How does a protein get a grip on a surface made of small alanines and glycines, exposed strand backbone and greasy side chains, with charged groups scattered among them? That was the problem facing a nanobody directed at the UPF0235 protein EHM70_12450 from Chloroflexota.

The target sequence was: MKGAALAVRVTPRASRNEIVEVLTDGTVKVRLTAPPVEGKANDALVDFLSNVLEVPPSRIEIVAGSTGRDKLVSIIDMDAETVHAKILQHLS

The starting nanobody was: QLQLVESGGGLVQAGGSMRLSCAASGSISGAFMGWHRQAPGKQRELVAAILSTTPFYDDSVKGRFTISRDNTKNTVYLQMNSLKVEDTAVYYCARFRLYGSPYDYWGQGTQVTVSS

Folding the sequences together gives this model.
Amino acid sequence: MKGAALAVRVTPRASRNEIVEVLTDGTVKVRLTAPPVEGKANDALVDFLSNVLEVPPSRIEIVAGSTGRDKLVSIIDMDAETVHAKILQHLS
Amino acid sequence: QLQLVESGGGLVQAGGSMRLSCAASGSISGAFMGWHRQAPGKQRELVAAILSTTPFYDDSVKGRFTISRDNTKNTVYLQMNSLKVEDTAVYYCARFRLYGSPYDYWGQGTQVTVSS
């Protein structure tokens, strides 16, 4: 079964949703317009990644860090190399 | 071929503390490492992970457990404080691929039993 996990660092209350950079350790820095309130940023992250990776939101789960800026996200049915390529294609 | 060996498990009273170790047979510098646990009759679940110096925790253990690593000893640690009966499980060390599921290396597991 194909799958990947992403380490994501979220900055909420941004002017637009965007991938800012990929750090040397593989962490993906993301800005989201959503406020940092009770999982709203988490929902926005899932929706944003769904669009970037072109997979349904049901294939994306925040598996750790749900209450913090540093999140571990699982993606089902996409290999890590494809995930990485799609992330790079969407760098601002 | 990387091998991972867990140690440090055992019996502990609720409210107590325990530290698990995961010794790797090779370098884990820069690796995405994690701890999972499996309670009887349940699926294996992520407890904590660490990428470089950044830790990630399942909400059920946040504030009680601390993951850390010592790259010079190729070892990952899980410090478990304020233990609850619900923390009883076999704990597994794993290495993720970068962006990493599925995991490419697993340990054999160490039993943690928390008694009331």
């Amino acid at each position: 079964m194909k799958g990947a996990a992403l380490a994501v660092r979220v900055t909420p209350r941004a002017s637009r949703n965007e991938i800012v950079e990929v750090l040397t350790d593989g962490t993906v820095k993301v800005r989201l317009t959503a406020p940092p309130v009770e999982g709203k940023a988490n929902d926005a992250l899932v929706d944003f990644l769904s669009n970037v990776l072109e997979v349904p939101p049901s294939r994306i789960e925040i598996v750790a860090g749900s209450t913090g800026r540093d999140k571990l996200v699982s993606i089902i049915d996409m290999d890590a190399e494809t995930v990485h390529a799609k992330i790079l294609q969407h760098l601002s | 071929q990387l091998q991972l060996v867990e140690s440090g498990g055992g019996l502990v009273q609720a409210g107590g503390s325990m530290r698990l170790s995961c010794a790797a047979s090779g370098s884990i510098s820069g690796a995405f490492m994690g701890w999972h646990r499996q309670a009887p009759g349940k699926q294996r679940e992520l407890v904590a992970a660490i990428l470089s110096t950044t830790p990630f925790y399942d909400d059920s253990v946040k504030g009680r457990f601390t993951i850390s690593r010592d790259n010079t000893k190729n070892t990952v640690y899980l410090q478990m404080n304020s233990l609850k009966v619900e923390d009883t499980a076999v704990y597994y060390c794993a290495r993720f691929r970068l962006y990493g599921s599925p995991y490419d290396y697993w340990g054999q597991g160490t039993q943690v039993t928390v008694s009331s």

Every structure and every shift in binding came from computation, with nothing measured. Residues were numbered sequentially along each chain, without an antibody scheme. Mutations were always in the binder, and each variant was built on the best design so far, the template.

The first variant changed Phe56 to Leu, Tyr99 to Trp and Ser101 to Ile. In CDR2, Phe56 had rested on target Asp70, Lys71 and Leu72. In CDR3, Tyr99 had met target Ala5, Leu6, Ala80 and His84, while Ser101 grazed Gly3. These mutations were expected to lower affinity. No reliable complex emerged, so the cause stayed open.

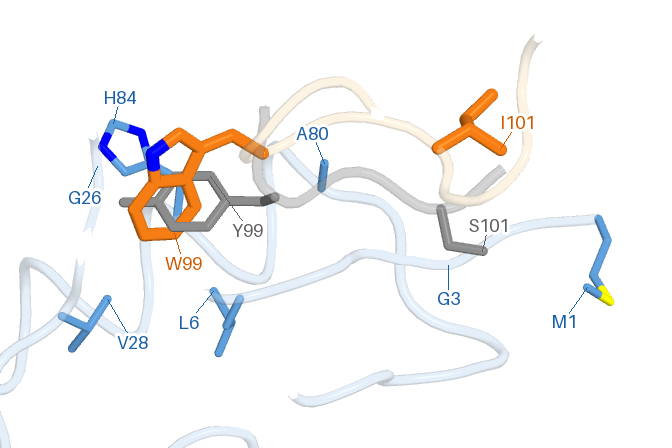
Tyr99 to Trp and Ser101 to Ile near target Gly3, Leu6 and His84, with old side chains gray, new ones orange and target residues blue. Only one of the repeated predictions is pictured each time, with dashes for its possible hydrogen bonds; the text counts only contacts that most of the models share.

Next came Leu98 to Pro and Pro102 to Leu in CDR3. Leu98 had touched target Gly26, and Pro102 had no lasting partner. With both applied, binding was predicted to strengthen, and this became the template. Pro98 only brushed target Ala5, but Leu102 settled on Ala4 and Ala5. Binder Phe32 and Leu46 also gained target Ala7 and Val63, respectively. Covering more nonpolar surface plausibly helped.

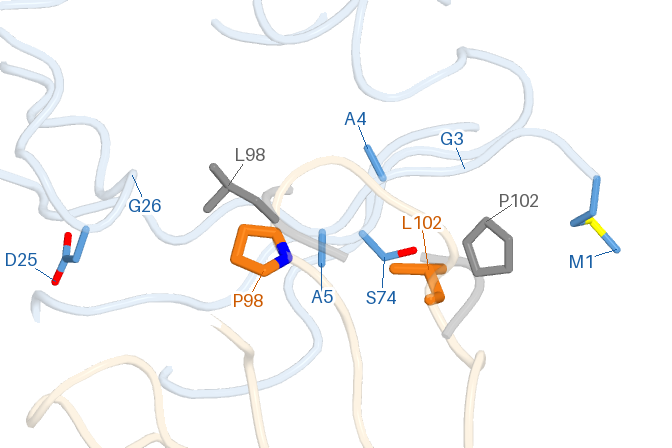
Leu98 to Pro and Pro102 to Leu beside target Ala4, Ala5 and Gly26.

Phe32 to Leu, Ala49 to Ile and Phe56 to Asn followed. Phe32, in CDR1, had covered target Ala5, Ala7 and Leu72, a leucine that Phe56 also contacted and Ala49 skimmed. The variant gave a large predicted affinity loss and no dependable pose. Removing two rings around one leucine may have dismantled a hydrophobic cluster.

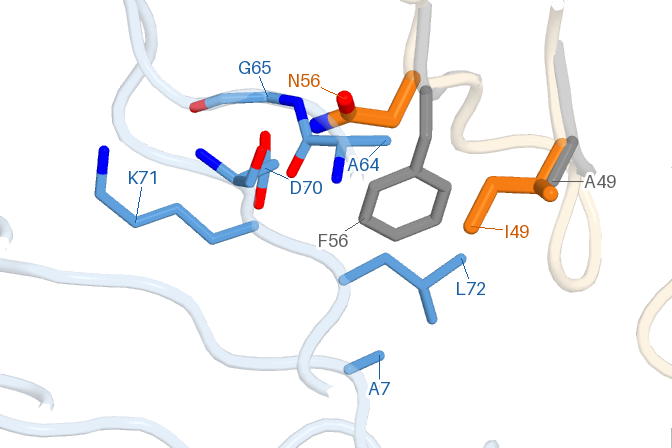
Phe56 to Asn and Ala49 to Ile, laid onto the template's pose near target Asp70, Lys71 and Leu72.

Another variant took Phe32 to Lys and Leu51 to Arg, replacing the ring on target Ala5, Ala7 and Leu72 and the CDR2 leucine against Asp25. The pair greatly weakened modelled binding. Its placement was uncertain, but burying lysine's charge on a nonpolar patch would probably have been costly.

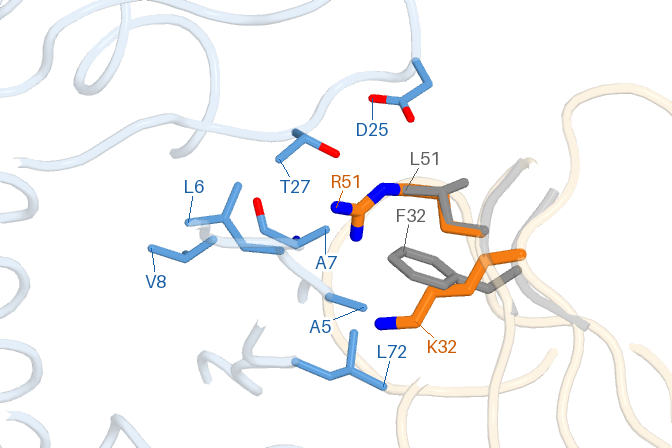
Phe32 to Lys and Leu51 to Arg, laid onto the template's pose near target Ala7, Asp25 and Leu72.

Then came Ser52 to Gly, Pro98 to Ala and Tyr99 to Phe. Ser52 had leaned on target Asp25, Pro98 had brushed Ala5, and Tyr99 had hydrogen-bonded to the Gly26 backbone. The set was expected to reduce affinity. There was no trustworthy pose to inspect, though gaining glycine and losing proline might have loosened the loops.

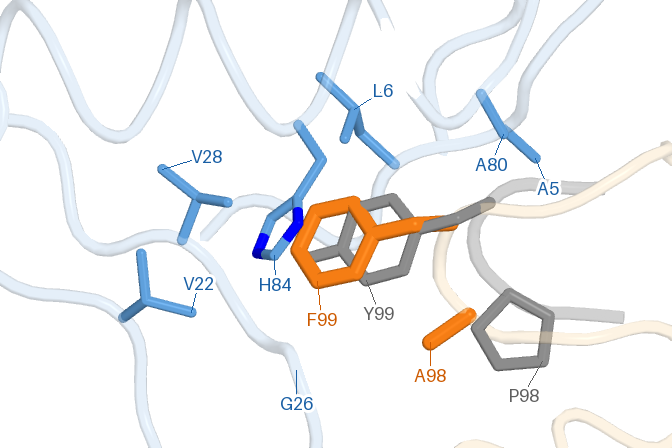
Tyr99 to Phe and Pro98 to Ala near target Ala5, Leu6 and Gly26.

Tyr99 to Phe was also paired with Tyr103 to Asn. Tyr99 had lain against target Leu6, Gly26, Ala80 and His84, whereas Tyr103 held no steady contact. With these applied, binding was predicted to tighten, and both were carried forward. Phe99 made a backbone hydrogen bond with target Ala5 and nestled among Leu6, Val22, Gly26, Val28, His84 and Ile87. This greasy pocket between strands and helix probably suited a ring without a hydroxyl, although Asn103 may have contributed.

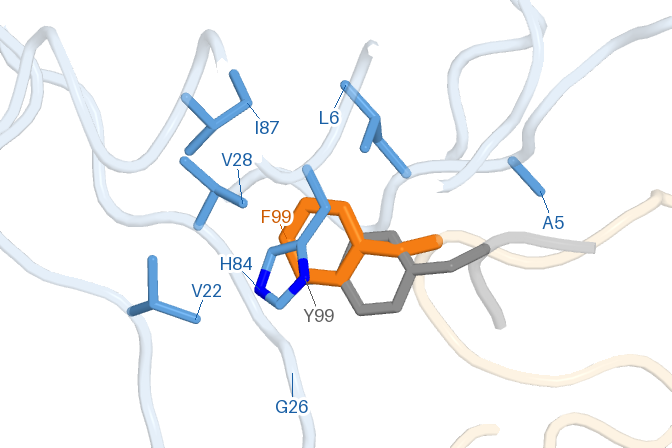
Tyr99 to Phe among target Leu6, Val22, Val28 and Ile87.

The next mutations were Tyr57 to Met and Leu102 to Trp. Tyr57 had bonded backbone to backbone with target Gly65, and Leu102 had sat on Ala5. The result was a predicted affinity gain and a new template. Met57 kept the backbone bond. Trp102 spread over target Ala4, Ala5, Val63, Leu72 and Ser74, hydrogen-bonding to Ser74 and the Ala4 backbone. The broad indole offered a likely, though not isolated, explanation.

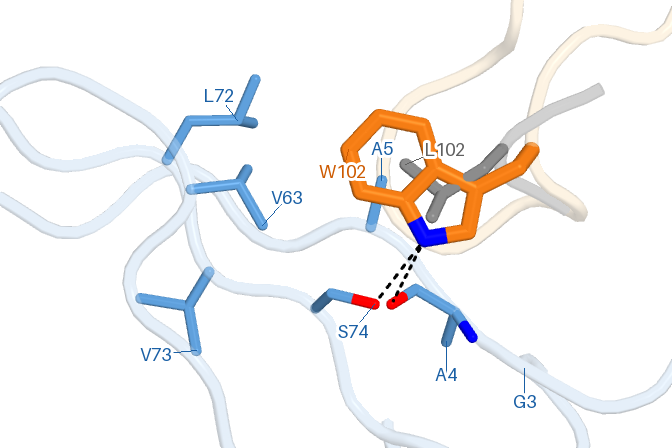
Leu102 to Trp against target Ala4, Val63, Leu72 and Ser74.

Ala49 to Met, Met57 to Ile and Trp102 to Val came together. Ala49 had skimmed target Leu72, Met57 had held Gly65, and Trp102 had spanned the patch around Ala4 and Ser74. The trio sharply weakened computed binding and left no convincing pose. Crowding at 49 or lost coverage at 102 could have been responsible.

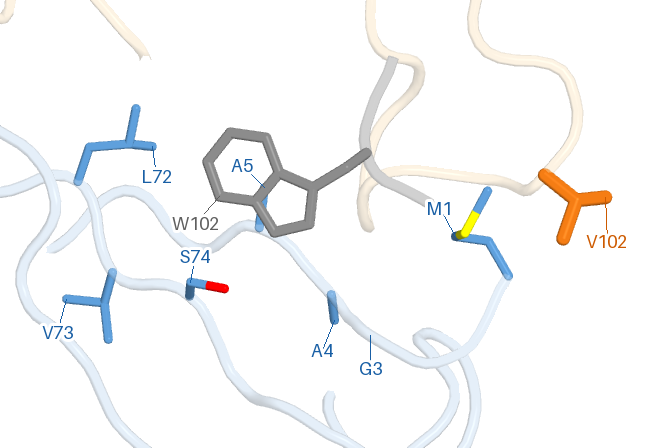
Trp102 to Val, laid onto the template's pose near target Ala4, Leu72 and Ser74.

Met57 to Tyr and Phe99 to Tyr altered the partner of target Gly65 and the ring in the Leu6 pocket. These mutations were expected to lower affinity. Tyr57 merely grazed target Ala64 and Gly65, while Tyr99 stayed in the pocket but lost the Ala5 backbone bond and contacts including Ile87. The hydroxyl perhaps kept the ring from seating fully.

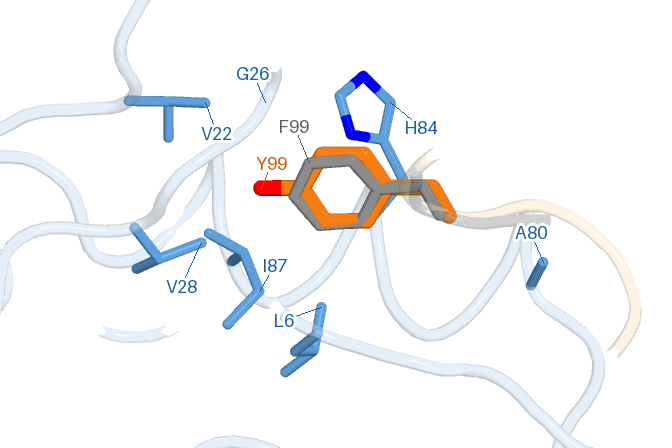
Phe99 to Tyr among target Leu6, Val22, Val28 and His84.

Leu51 to Arg and Trp102 to Leu replaced the residues lying on target Asp25 and the Ala4 patch. With both applied, binding was predicted to weaken greatly, and no pose was secure. Any attraction between arginine and the aspartate was apparently insufficient.

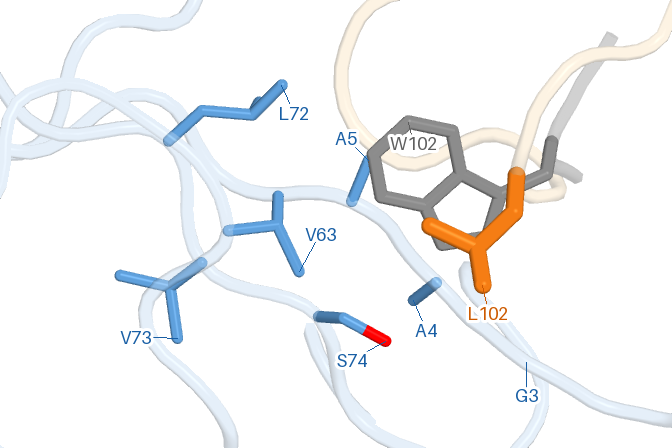
Trp102 to Leu beside target Ala4, Ala5 and Ser74.

In CDR2, Thr54 to Lys accompanied Phe56 to Asp. Both old residues had touched target Asp70, with Phe56 also covering Ala7, Lys71 and Leu72. This variant showed a steep predicted affinity loss. The model settled on no clear arrangement, but an acid at 56 would likely have sacrificed packing and repelled target Asp70.

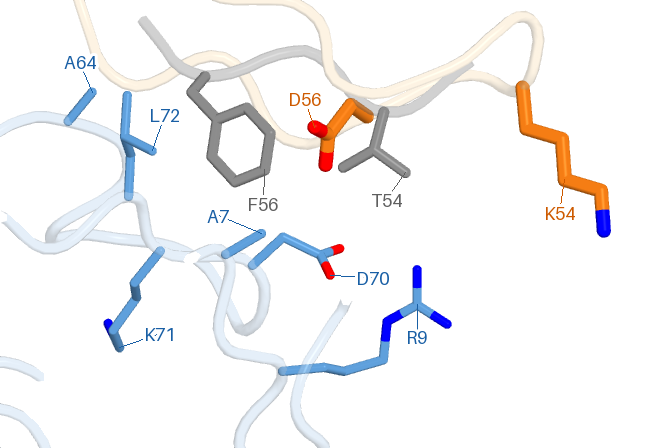
Phe56 to Asp and Thr54 to Lys, laid onto the template's pose near target Asp70, Lys71 and Leu72.

In CDR3, Phe99 to Asp accompanied Gly100 to Phe. Phe99 had filled the pocket, and Gly100 had paired with the backbone of target Ala5. The mutations weakened predicted binding. Asp99 only glanced off target Ala80, while Phe100 kept the backbone bond and met Gly26. A ring next door seemingly could not compensate for a vacated pocket.

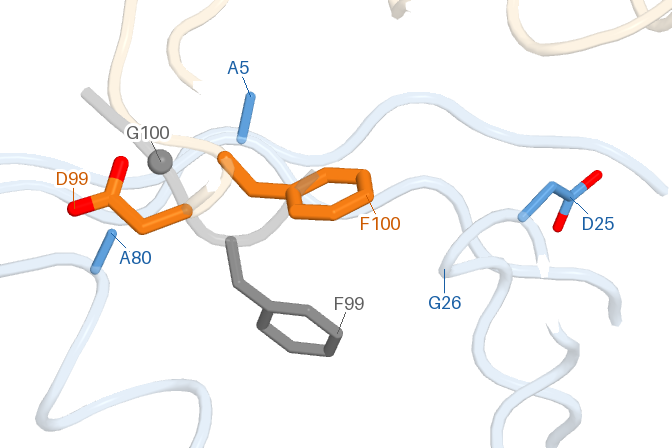
Phe99 to Asp and Gly100 to Phe near target Ala5, Gly26 and Ala80, with the old binder laid onto the new pose.

Phe56 to Ile, Ser101 to Asp and Trp102 to Leu were then combined. Both rings had contacted target Leu72, and Ser101 had lightly touched Gly3 and Ala80. The combination was expected to cut affinity severely. Neither Ile56 nor Leu102 reached target Leu72, and binder Phe32 lost it too. The bond to target Gly65 also disappeared, although binder Asp59 gained one to Thr67, suggesting a shifted interface.

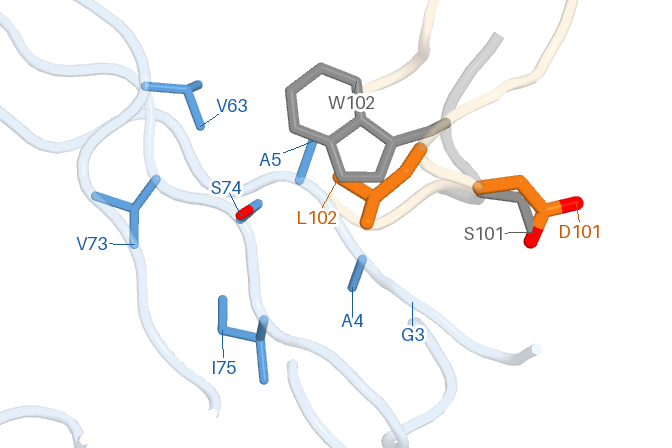
Trp102 to Leu and Ser101 to Asp near target Gly3, Ala4 and Ala5.

Leu51 to His with Trp102 to Leu again changed the partners of target Asp25 and the Ala4 patch. Once these were applied, modelled binding fell steeply. His51 hydrogen-bonded to the target's Asp25 backbone and Leu102 retained Ala4 and Ala5, but binder Gly100 lost its bond to Ala5. Disturbed backbone pairing may have outweighed the new bond.

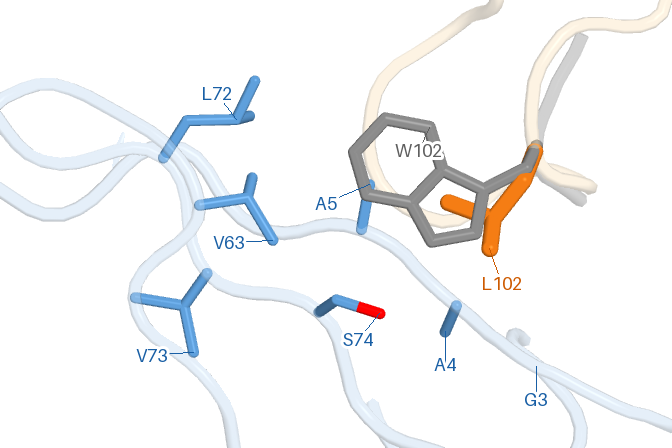
Trp102 to Leu facing target Ala4, Ala5 and Leu72.

Another variant combined Ala31 to Tyr, Met57 to Tyr and Trp102 to Leu. Ala31, in CDR1, had no regular partner, Met57 had held target Gly65, and Trp102 had covered the Ala4 patch. It gave a predicted affinity gain and became the template. Tyr57 kept the backbone bond, Leu102 touched only target Ala5, and Tyr31 made no steady contact. Tyr31 alone distinguished it from the earlier template bearing Tyr57 and Leu102, which pointed to a benefit that the contacts did not explain.

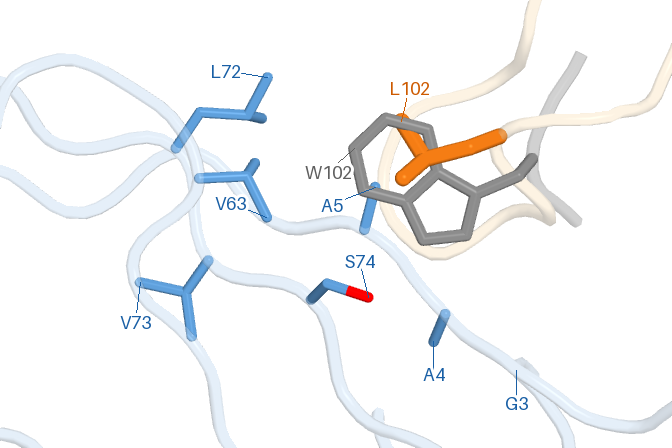
Trp102 to Leu alongside target Ala5, Val63 and Ser74.

Phe56 to Ser and Phe99 to Asn exchanged the rings on target Leu72 and in the Leu6 pocket. The pair drastically weakened computed binding, with no credible pose. Small polar groups presumably could not cover either nonpolar surface.

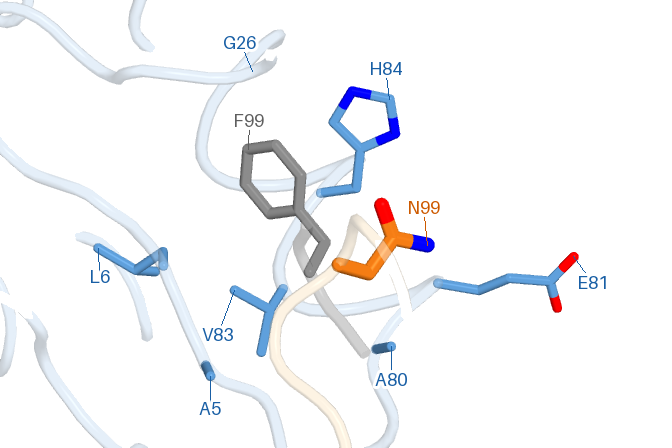
Phe99 to Asn, laid onto the template's pose near target Leu6, Gly26 and His84.

Tyr57 to Lys came with Arg97 to Ile. Tyr57 had bonded to target Gly65, and Arg97 had just reached Ala5. These mutations were expected to lower affinity greatly. Lys57 preserved the backbone bond and Ile97 had no stable contact, differences too small to explain the loss.

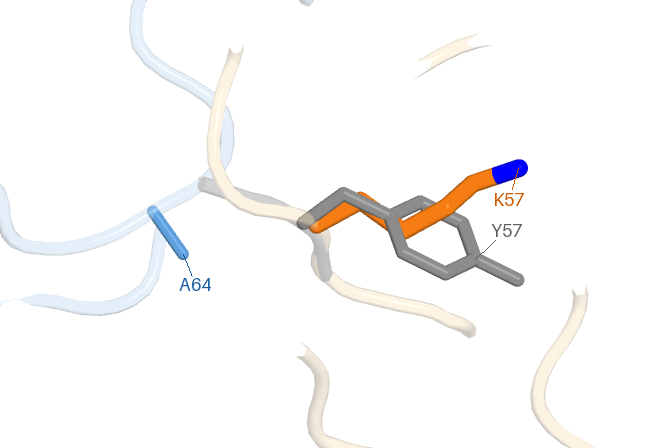
Tyr57 to Lys beside target Ala64.

The best design overall carried Ala31 to Tyr, Leu98 to Pro, Tyr99 to Phe, Pro102 to Leu and Tyr103 to Asn. It was predicted to bind far better than the start, with a confidently modelled interface.

Its sequence was: QLQLVESGGGLVQAGGSMRLSCAASGSISGYFMGWHRQAPGKQRELVAAILSTTPFYDDSVKGRFTISRDNTKNTVYLQMNSLKVEDTAVYYCARFRPFGSLNDYWGQGTQVTVSS

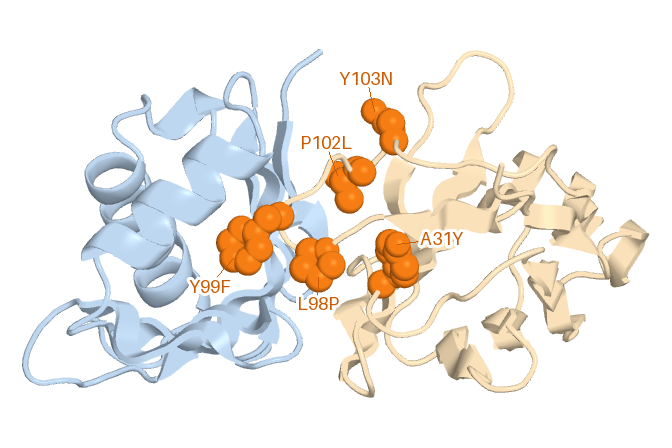
The whole final complex, with the target pale blue, the binder pale orange and side chains that differ from the start as orange spheres.

What the predictions favored, then, was aromatic packing framed by backbone hydrogen bonds. Binder Phe99 filled the pocket lined by target Leu6, Val22, Val28 and Ile87, while Phe32 and Phe56 shared target Ala7 and Leu72. The binder's backbone paired with target Ala5 at positions 99 and 100, and with Gly65 at 57. Around that core, the favored designs kept Leu51 on target Asp25 and leucine or tryptophan at 102, and the best added tyrosine at 31.

The predictions disfavored variants that removed the rings at 32 or 56, put polar side chains at 99, or replaced Leu51 with arginine or histidine. Because mutations came in groups, those preferences remained inferences about each position.